# Antibody mutations against an insect Suppressor of forked protein

The target is a Suppressor of forked domain-containing protein from Hexapoda.

Target sequence: MTEERLHIDWGNDKLYRTQKLVEKNPYDLESWSLLLREAQTKHISEVRALYEHLIGIFPNASRYWRIYIEHEVNMLADEIQKL

Starting antibody Fv, numbered sequentially along each chain: VH: QVQLQESGPGLVKPSETLSLTCTVSGGPLLTRINYWGWIRQPPGKGLEWIGSIDYKETTYYNPSLKSRVTISVDTSKNQFSLKMNSMTAADTAVYYCARLLLGISDDENDRFYLMIAYWGQGTLVTVSS VL: QSALTQPPSVSGAPGQRVAISCTGSSANIGAGYDVHWYQQLPRTAPKLLIYGNDKRLSGVPDRFSGSQSGTSASLVITGLQPEDEADYFCQSQEGSITIQVFGTGTKVTVL

This is the structural model for those sequences.
């Protein structure tokens, strides 16, 4: 992930700058909080790579795992209802 | 949208090897929260987990089947596969590929679990001469 | 590998309550492994209803509820509807989260 850039369409210059801050300092927790709040409003396919990157940095942070898992489960509910 | 589709022969001769493939669409195959698995159901009977594979390509097998089962991935085709040797009539079943998703238990323990988040439609495999 | 034990069948009239038990052991449910529930309508693949003992997947009617105590779990259907007629399976882990075990299955009949 650090060798490749994440391609997320935030639609907001502030969020692009916030992403740059966590790329520069992966432990900038306030910047991560802002990104994660916005990421949860997007379709999982747009932000899955961001979540994978986050839990790669913080593999013991159950809060981050829960955010990622909950977003996947929300998409799963839509798929199951269509069946 | 992640979707699963089984493919492979519906008829296998006794003692031969079953080979099934599951094509995954709508998402990457190898992520930290997904395991990919095979589950079977003999007609009119219950469910039996065969095995799973994780993002590191580590495999986990039902101990009763381990000696004759191999699960693998082909990331270039976004597929995972099942091979089961030495098939007998007792192996006649509907075979499902499945997406297993990590979850985290009650706050006190934060224990991981795996649930079968999505099932393929299943393919009937009949073992007969 | 141990199966989790479920009653083979339960029945109820429309509007009634049915409960499906899932009985495990100290090696699975009793070791703290959560229980998940699946509905299998006739001639279809199973689908997830309840995960993590008691969490309903979004879109599952709130007449479905799950619970766990000791070495056992339960799925309760209140206000039973004709479309609830299906097979129901519980699932958990045994020994490690990487080893999956299923219940024996319960057919729910709506009278």
């Amino acid at each position: 992930m650090t060798e490749e850039r994440l391609h997320i369409d935030w639609g907001n210059d502030k969020l692009y700058r916030t992403q740059k801050l966590v790329e520069k300092n992966p432990y900038d927790l306030e910047s991560w909080s802002l990104l994660l709040r916005e990421a949860q409003t997007k379709h999982i396919s747009e932000v899955r790579a961001l979540y994978e990157h986050l839990i790669g940095i913080f593999p013991n942070a159950s809060r981050y795992w829960r955010i990622y898992i909950e977003h996947e489960v929300n998409m799963l509910a839509d798929e199951i209802q269509k069946l | 949208q992640v979707q699963l589709q089984e493919s492979g022969p519906g008829l296998v001769k006794p003692s031969e090897t079953l080979s099934l493939t599951c094509t995954v669409s709508g998402g990457p195959l190898l992520t930290r929260i997904n395991y990919w698995g095979w589950i079977r159901q003999p007609p009119g009977k219950g469910l039996e987990w065969i095995g799973s594979i994780d993002y590191k390509e580590t495999t986990y097998y039902n101990p009763s089947l381990k000696s004759r089962v191999t699960i693998s991935v082909d990331t270039s085709k976004n597929q995972f596969s099942l091979k089961m040797n030495s098939m007998t009539a007792a192996d006649t079943a509907v075979y499902y590929c499945a997406r297993l998703l990590l979850g985290i238990s009650d706050d006190e323990n934060d224990r991981f679990y795996l649930m079968i988040a999505y099932w393929g439609q299943g393919t009937l495999v009949t073992v007969s001469s | 590998q141990s199966a989790l034990t479920q009653p083979p069948s339960v029945s109820g009239a429309p509007g009634q309550r049915v409960a499906i038990s899932c009985t495990g052991s100290s090696a699975n449910i009793g070791a703290g492994y959560d229980v998940h529930w699946y509905q299998q309508l006739p001639r279809t693949a199973p689908k997830l209803l309840i995960y993590g003992n008691d969490k309903r997947l979004s879109g599952v009617p709130d007449r479905f509820s799950g619970s766990q105590s000791g070495t056992s779990a339960s799925l309760v259907i209140t206000g039973l509807q004709p479309e609830d007629e299906a097979d129901y399976f519980c699932q958990s882990q045994e020994g490690s989260i990487t080893i999956q075990v299923f219940g024996t299955g319960t057919k729910v009949t709506v009278l």

Every structure here is computed, and every gain, loss or neutral effect is an estimate rather than a measurement.

## Design 1: heavy-chain D106N

Heavy-chain Asp106, in CDR-H3, only grazes target Arg66. Replacing it with asparagine is predicted to be neutral, so the starting design remains the running best. The amide stays just as marginal, suggesting that the charge contributes little in this pose. Elsewhere, heavy-chain Tyr118 loses contact with target Leu83.

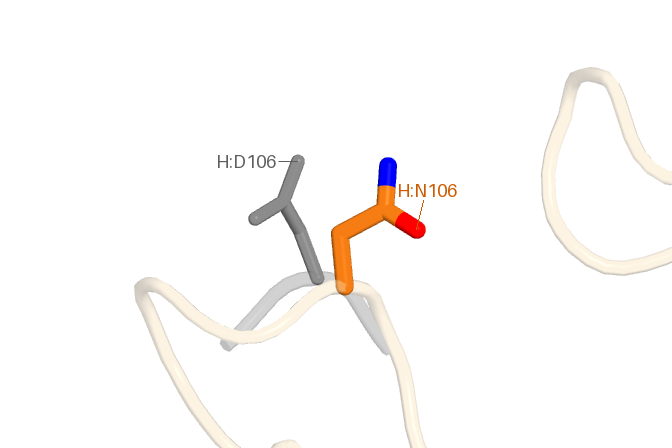
Heavy-chain D106N, with the old side chain gray and the new one orange; target residues, blue in close-ups, are too distant to appear here. These views use one predicted model apiece and draw its polar contacts as dashes; a bond that most other predictions lack is treated as absent in the text.

## Design 2: light-chain Y51F

Light-chain Tyr51, a framework residue, rests against target Val73. With phenylalanine, predicted binding is about the same, and the mutation is not kept. The ring still meets Val73, a nonpolar contact that presumably has no use for the hydroxyl.

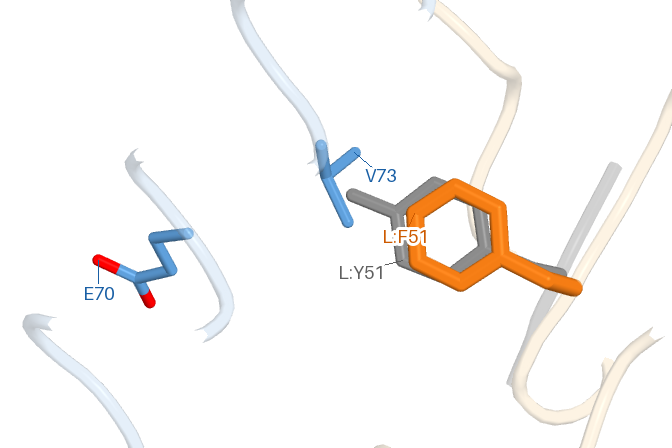
Light-chain Y51F with target Glu70 and Val73.

## Design 3: light-chain Y51V

Valine now replaces the same ring beside target Val73. This design also ties with the running best by the score and is set aside. Light-chain Val51 makes no lasting contact, so the ring seems dispensable at this stage. Heavy-chain Ile104 leaves target Trp65, and heavy-chain Tyr118 trades target Leu83 for Glu79.

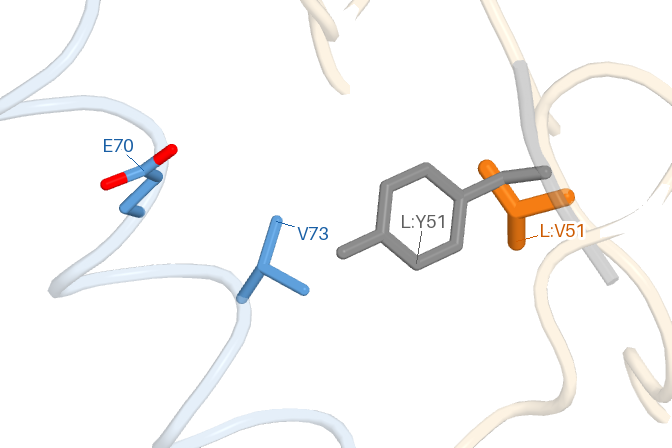
Light-chain Y51V with target Glu70 and Val73.

## Design 4: light-chain S58Y

Light-chain Ser58, in CDR-L2, forms a backbone hydrogen bond with target Gln81. Tyrosine here is expected to give neither a stronger nor a weaker binder, and serine stays. The ring lies against target Ala77 while the hydrogen bond disappears, possibly an even exchange.

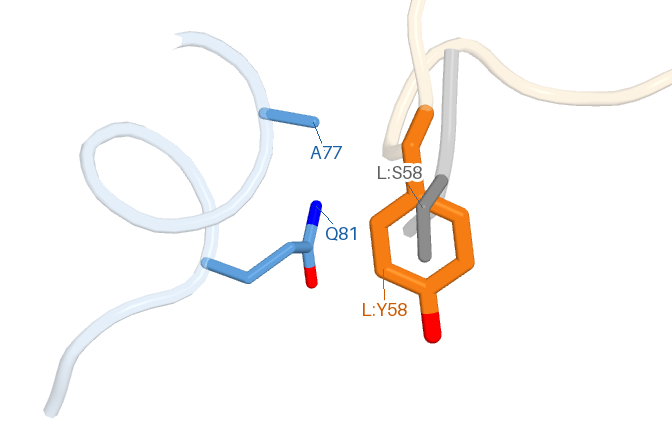
Light-chain S58Y with target Ala77 and Gln81.

## Design 5: heavy-chain Y118I

Heavy-chain Tyr118, at the end of CDR-H3, touches Leu83, the target's last residue. The isoleucine variant is predicted to bind more tightly and becomes the running best. Ile118 contacts target Leu76 instead. A compact aliphatic side chain may fit this leucine better than the ring fits a potentially mobile chain end.

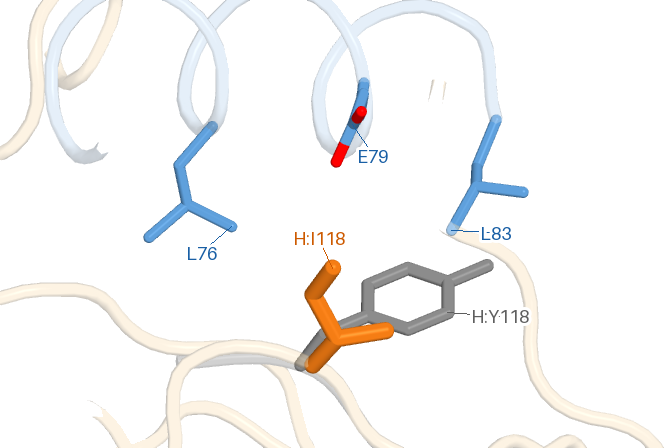
Heavy-chain Y118I with target Leu76, Glu79 and Leu83.

## Design 6: heavy-chain L102K

Heavy-chain Leu102, in CDR-H3, lies against target Trp65. Changing it to lysine is predicted to be beneficial, and the mutation is carried forward. Lys102 keeps the contact, plausibly because its hydrocarbon stem can cover the indole while its charge stays solvated.

CDR-H1 also adjusts: heavy-chain Ile33 gains a backbone hydrogen bond to target Glu52, while heavy-chain Arg32 gives up its packing and salt bridge with Glu52 and reaches target Gly56. The benefit may therefore be partly indirect.

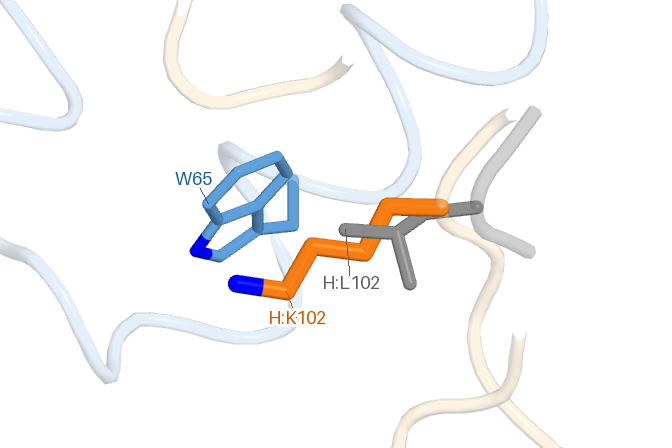
Heavy-chain L102K with target Trp65.

## Design 7: heavy-chain T31I, R32H and S105N

In heavy-chain CDR-H1, Thr31 touches target Glu52, and Arg32 makes a backbone hydrogen bond to Glu52 while contacting target Ile55 and Gly56. Heavy-chain Ser105, in CDR-H3, has a backbone hydrogen bond to target Arg66. Mutating them to isoleucine, histidine and asparagine leaves predicted binding essentially unchanged, and none is kept.

Ile31 reaches target Arg48 as well, His32 adds a hydrogen bond to Glu52, and Asn105 preserves the backbone bond. Losses may offset these gains, since heavy-chain Ile33 and Leu101 both leave target Glu72, and heavy-chain Val2 loses its bond to target Glu79.

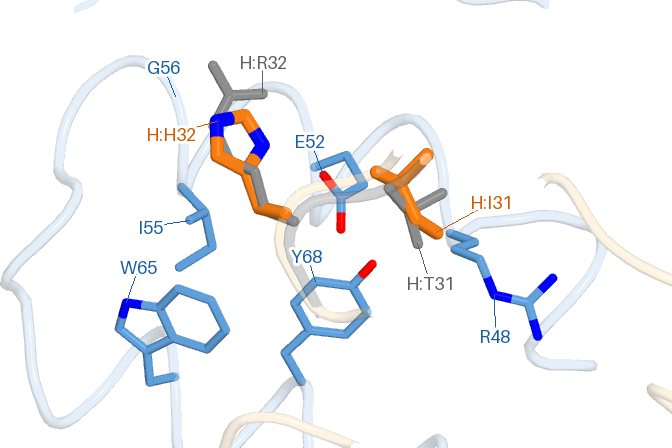
Heavy-chain R32H and T31I with target Arg48, Glu52, Ile55, Gly56, Trp65 and Tyr68.

## Design 8: heavy-chain R32Q and F112P, light-chain K55Y

Heavy-chain Arg32, beside target Glu52, Ile55 and Gly56, becomes glutamine. Heavy-chain Phe112, a CDR-H3 residue against target Trp65, becomes proline. Light-chain Lys55, in CDR-L2 and without a stable contact, becomes tyrosine. The combination is superior by the score and takes over as the running best.

Gln32 hydrogen-bonds to both the side chain and backbone of target Glu52, as suits an amide, and still touches Ile55. Tyr55 lies along target Arg66 and hydrogen-bonds to it, while Pro112 makes no lasting contact. The pose shifts: heavy-chain Ile104 and Asp110 reach target Asn60, heavy-chain Asp106 bonds to target Ser62, and the heavy-chain N-terminus leaves target Glu79. The new polar contacts may explain the gain, but no single mutation can be credited.

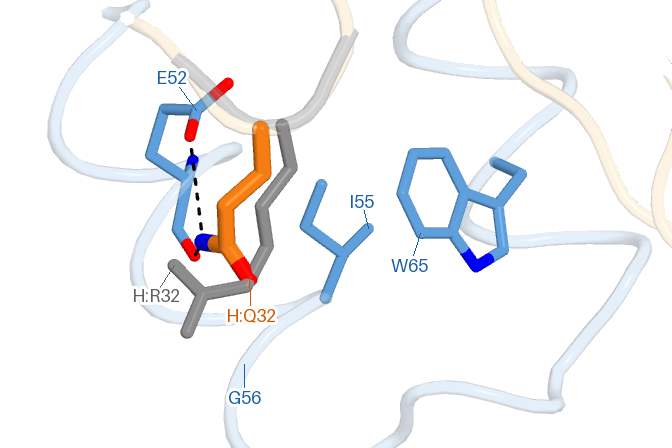
Heavy-chain R32Q with target Glu52, Ile55, Gly56 and Trp65.

## Design 9: light-chain Y51R

In the current pose, light-chain Tyr51 contacts target Ile69 and Glu70 and hydrogen-bonds to the latter. With arginine, the antibody is predicted to bind much more weakly, so tyrosine stays. Arg51 merely brushes Glu70 and Val73, forming no salt bridge. The pose moves again, undoing the heavy-chain contacts with target Asn60.

A flexible, charged side chain probably replaces the ring poorly beside Ile69. The neutral results for phenylalanine and valine come from the earlier pose and may no longer apply.

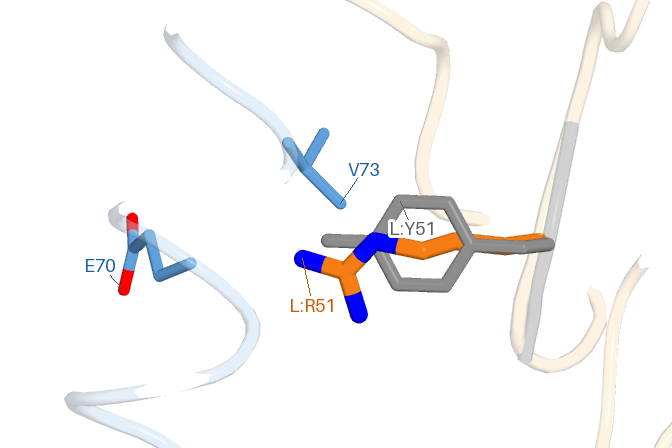
Light-chain Y51R with target Glu70 and Val73, the old binder overlaid on the new pose.

## Design 10: heavy-chain R99Y

Heavy-chain Arg99, in CDR-H3, forms a salt bridge with target Glu72 but also sits near the like charge of target Arg48. The tyrosine variant is expected to be a weaker binder and is dropped. Tyr99 hydrogen-bonds to Glu72, while heavy-chain Asp106 loses its hydrogen bond to target Ser62 and its salt bridge with target Arg66. The bulky ring may disturb the rest of the loop.

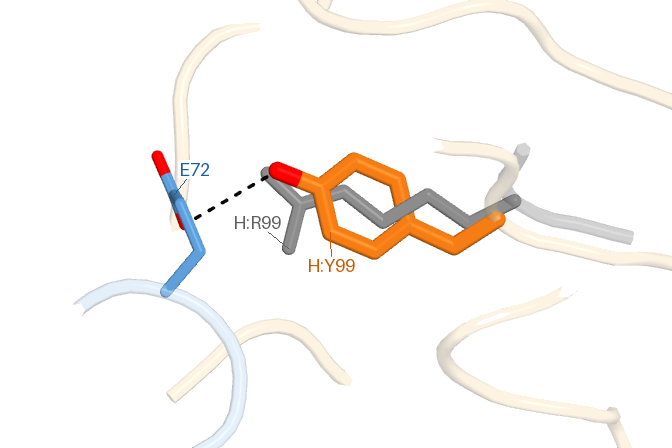
Heavy-chain R99Y with target Glu72.

## Design 11: heavy-chain R99H

Histidine next replaces the same arginine, the partner of target Glu72. The effect is predicted to be neutral, and the running best stands. His99 has no persistent target contact, so the salt bridge appears expendable, perhaps because repulsion from target Arg48 goes with it. Losing the bridge is thus unlikely to explain the tyrosine result alone.

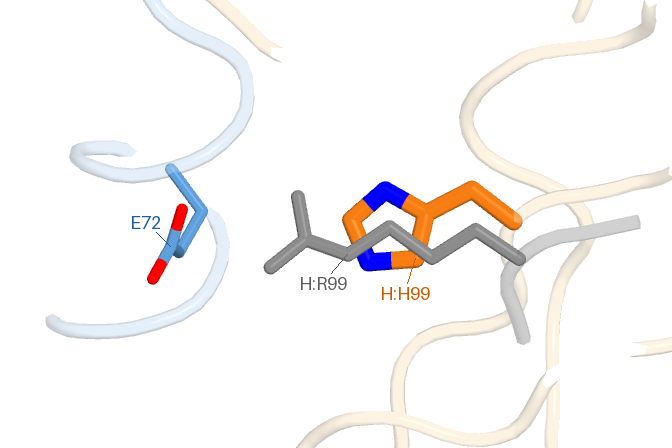
Heavy-chain R99H with target Glu72.

## Design 12: heavy-chain T31K

Heavy-chain Thr31 sits against target Glu52. A lysine here scores level with the running best and is not adopted. It touches both Glu52 and target Arg48 without forming a salt bridge. With an acid and a base so close, attraction and repulsion may cancel.

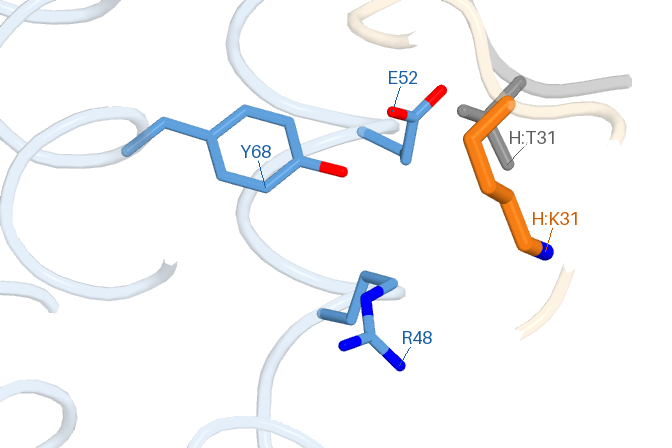
Heavy-chain T31K with target Arg48, Glu52 and Tyr68.

## Design 13: heavy-chain L101K

Heavy-chain Leu101, in CDR-H3, has only glancing contact with target Ile69, Glu72 and Val73. Lysine is predicted to be strongly deleterious, and leucine is retained. Lys101 lies against Glu72 and forms a salt bridge, so the contacts alone do not explain the loss. Stripping water from a charge in this partly hydrophobic patch may cost more than the ion pair returns.

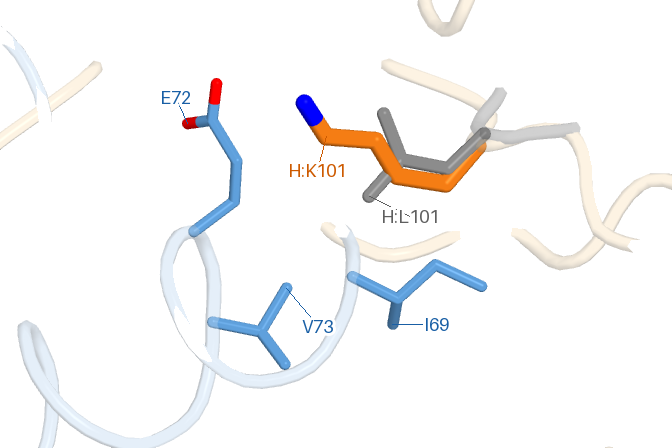
Heavy-chain L101K with target Ile69, Glu72 and Val73.

## Design 14: heavy-chain P28V and R99F, light-chain Y51L

Heavy-chain Pro28, in CDR-H1 against target Arg48, becomes valine. Heavy-chain Arg99, paired with target Glu72, becomes phenylalanine, and light-chain Tyr51, on target Ile69 and Glu70, becomes leucine. The result is far inferior by the score and is discarded.

The complex cannot be modelled reliably, so there are no new contacts to interpret. Another large ring at 99 and the missing tyrosine at 51 are plausible causes, but neither can be separated from the loss of proline.

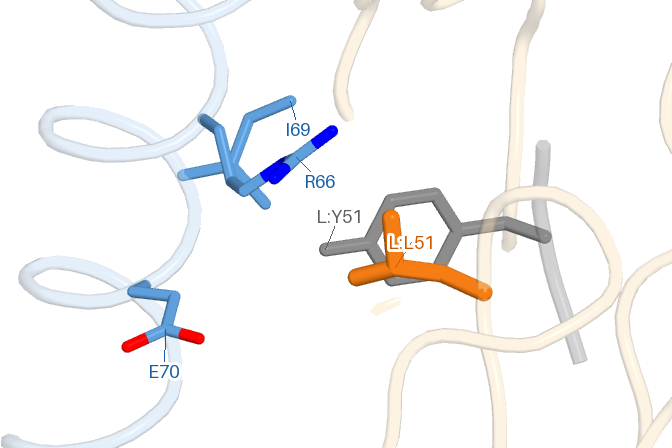
Light-chain Y51L with target Arg66, Ile69 and Glu70.

## Design 15: heavy-chain D110S

Heavy-chain Asp110, in CDR-H3, touches target Asn60. Serine makes no appreciable difference to predicted binding and is not carried forward. It hardly reaches Asn60, suggesting that neither this contact nor the charge matters much.

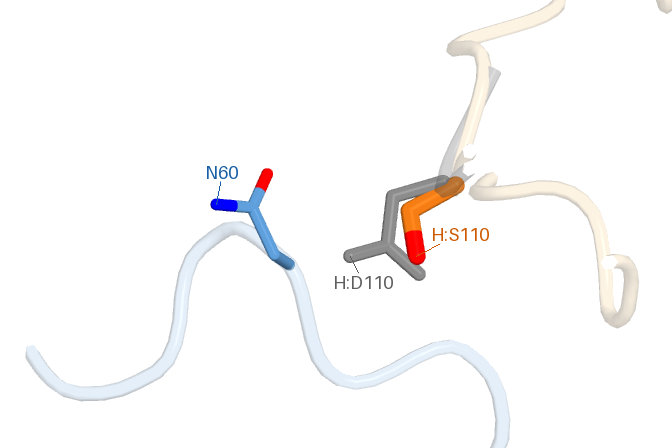
Heavy-chain D110S with target Asn60.

## Design 16: heavy-chain K102L and D110G, light-chain Y55K

Heavy-chain Lys102, against target Trp65, and light-chain Tyr55, bonded to target Arg66, revert to their starting residues. Heavy-chain Asp110, beside target Asn60, becomes glycine. This design is expected to be a much weaker binder, and the running best is unchanged.

Leu102 still meets Trp65, but Lys55 loses hold of Arg66 and Gly110 only skims that arginine. The pose shifts, restoring heavy-chain contact with target Glu79 while losing the bonds from heavy-chain Ile33 to target Glu52 and heavy-chain Asp106 to target Ser62. The reversions are plausible causes, although glycine may also loosen the loop.

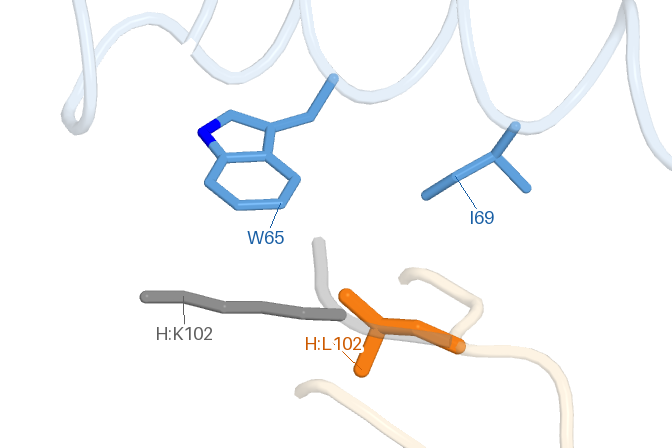
Heavy-chain K102L with target Trp65 and Ile69.

## The best design overall

Design 8 is the overall best, carrying heavy-chain R32Q, L102K, F112P and Y118I and light-chain K55Y. It is predicted to bind far more tightly than the start, with a confidently modelled interface.

Final sequences: VH: QVQLQESGPGLVKPSETLSLTCTVSGGPLLTQINYWGWIRQPPGKGLEWIGSIDYKETTYYNPSLKSRVTISVDTSKNQFSLKMNSMTAADTAVYYCARLLKGISDDENDRPYLMIAIWGQGTLVTVSS VL: QSALTQPPSVSGAPGQRVAISCTGSSANIGAGYDVHWYQQLPRTAPKLLIYGNDYRLSGVPDRFSGSQSGTSASLVITGLQPEDEADYFCQSQEGSITIQVFGTGTKVTVL

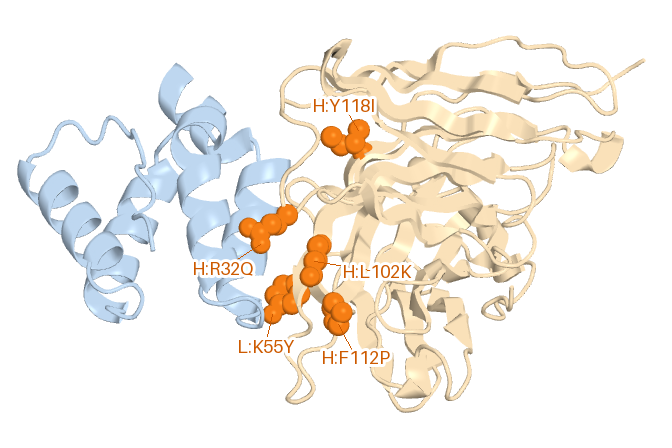
The final complex, with the target pale blue, the antibody pale orange and the side chains that differ from the start as orange spheres.

## What this target wants

The predictions favor nonpolar cover over target Trp65 and Ile69, bordered by hydrogen bonds. Heavy-chain Ile33, Ile104 and Lys102 cover Trp65, while Ile33, heavy-chain Tyr113 and light-chain Tyr51 meet Ile69. Lysine is preferred to leucine at heavy-chain 102. Isoleucine is preferred to tyrosine at heavy-chain 118, although its contact with target Leu76 does not persist in the final pose.

Around this patch, the favored arrangement places heavy-chain Gln32 and the Ile33 backbone on target Glu52, heavy-chain Asp106 on target Ser62 and Arg66, and light-chain tyrosines 51 and 55 on target Glu70 and Arg66, respectively. Gln32 and Tyr55 are supported only in combination with heavy-chain Pro112. Heavy-chain positions 31 and 110 tolerate lysine and serine, respectively.

The predictions argue against lysine at heavy-chain 101, arginine at light-chain 51 and tyrosine at heavy-chain 99, where arginine or histidine serves. A nearby target glutamate is not reason enough to add a positive charge: keeping the hydrophobic cover and the hydrogen bonds around it appears to matter more.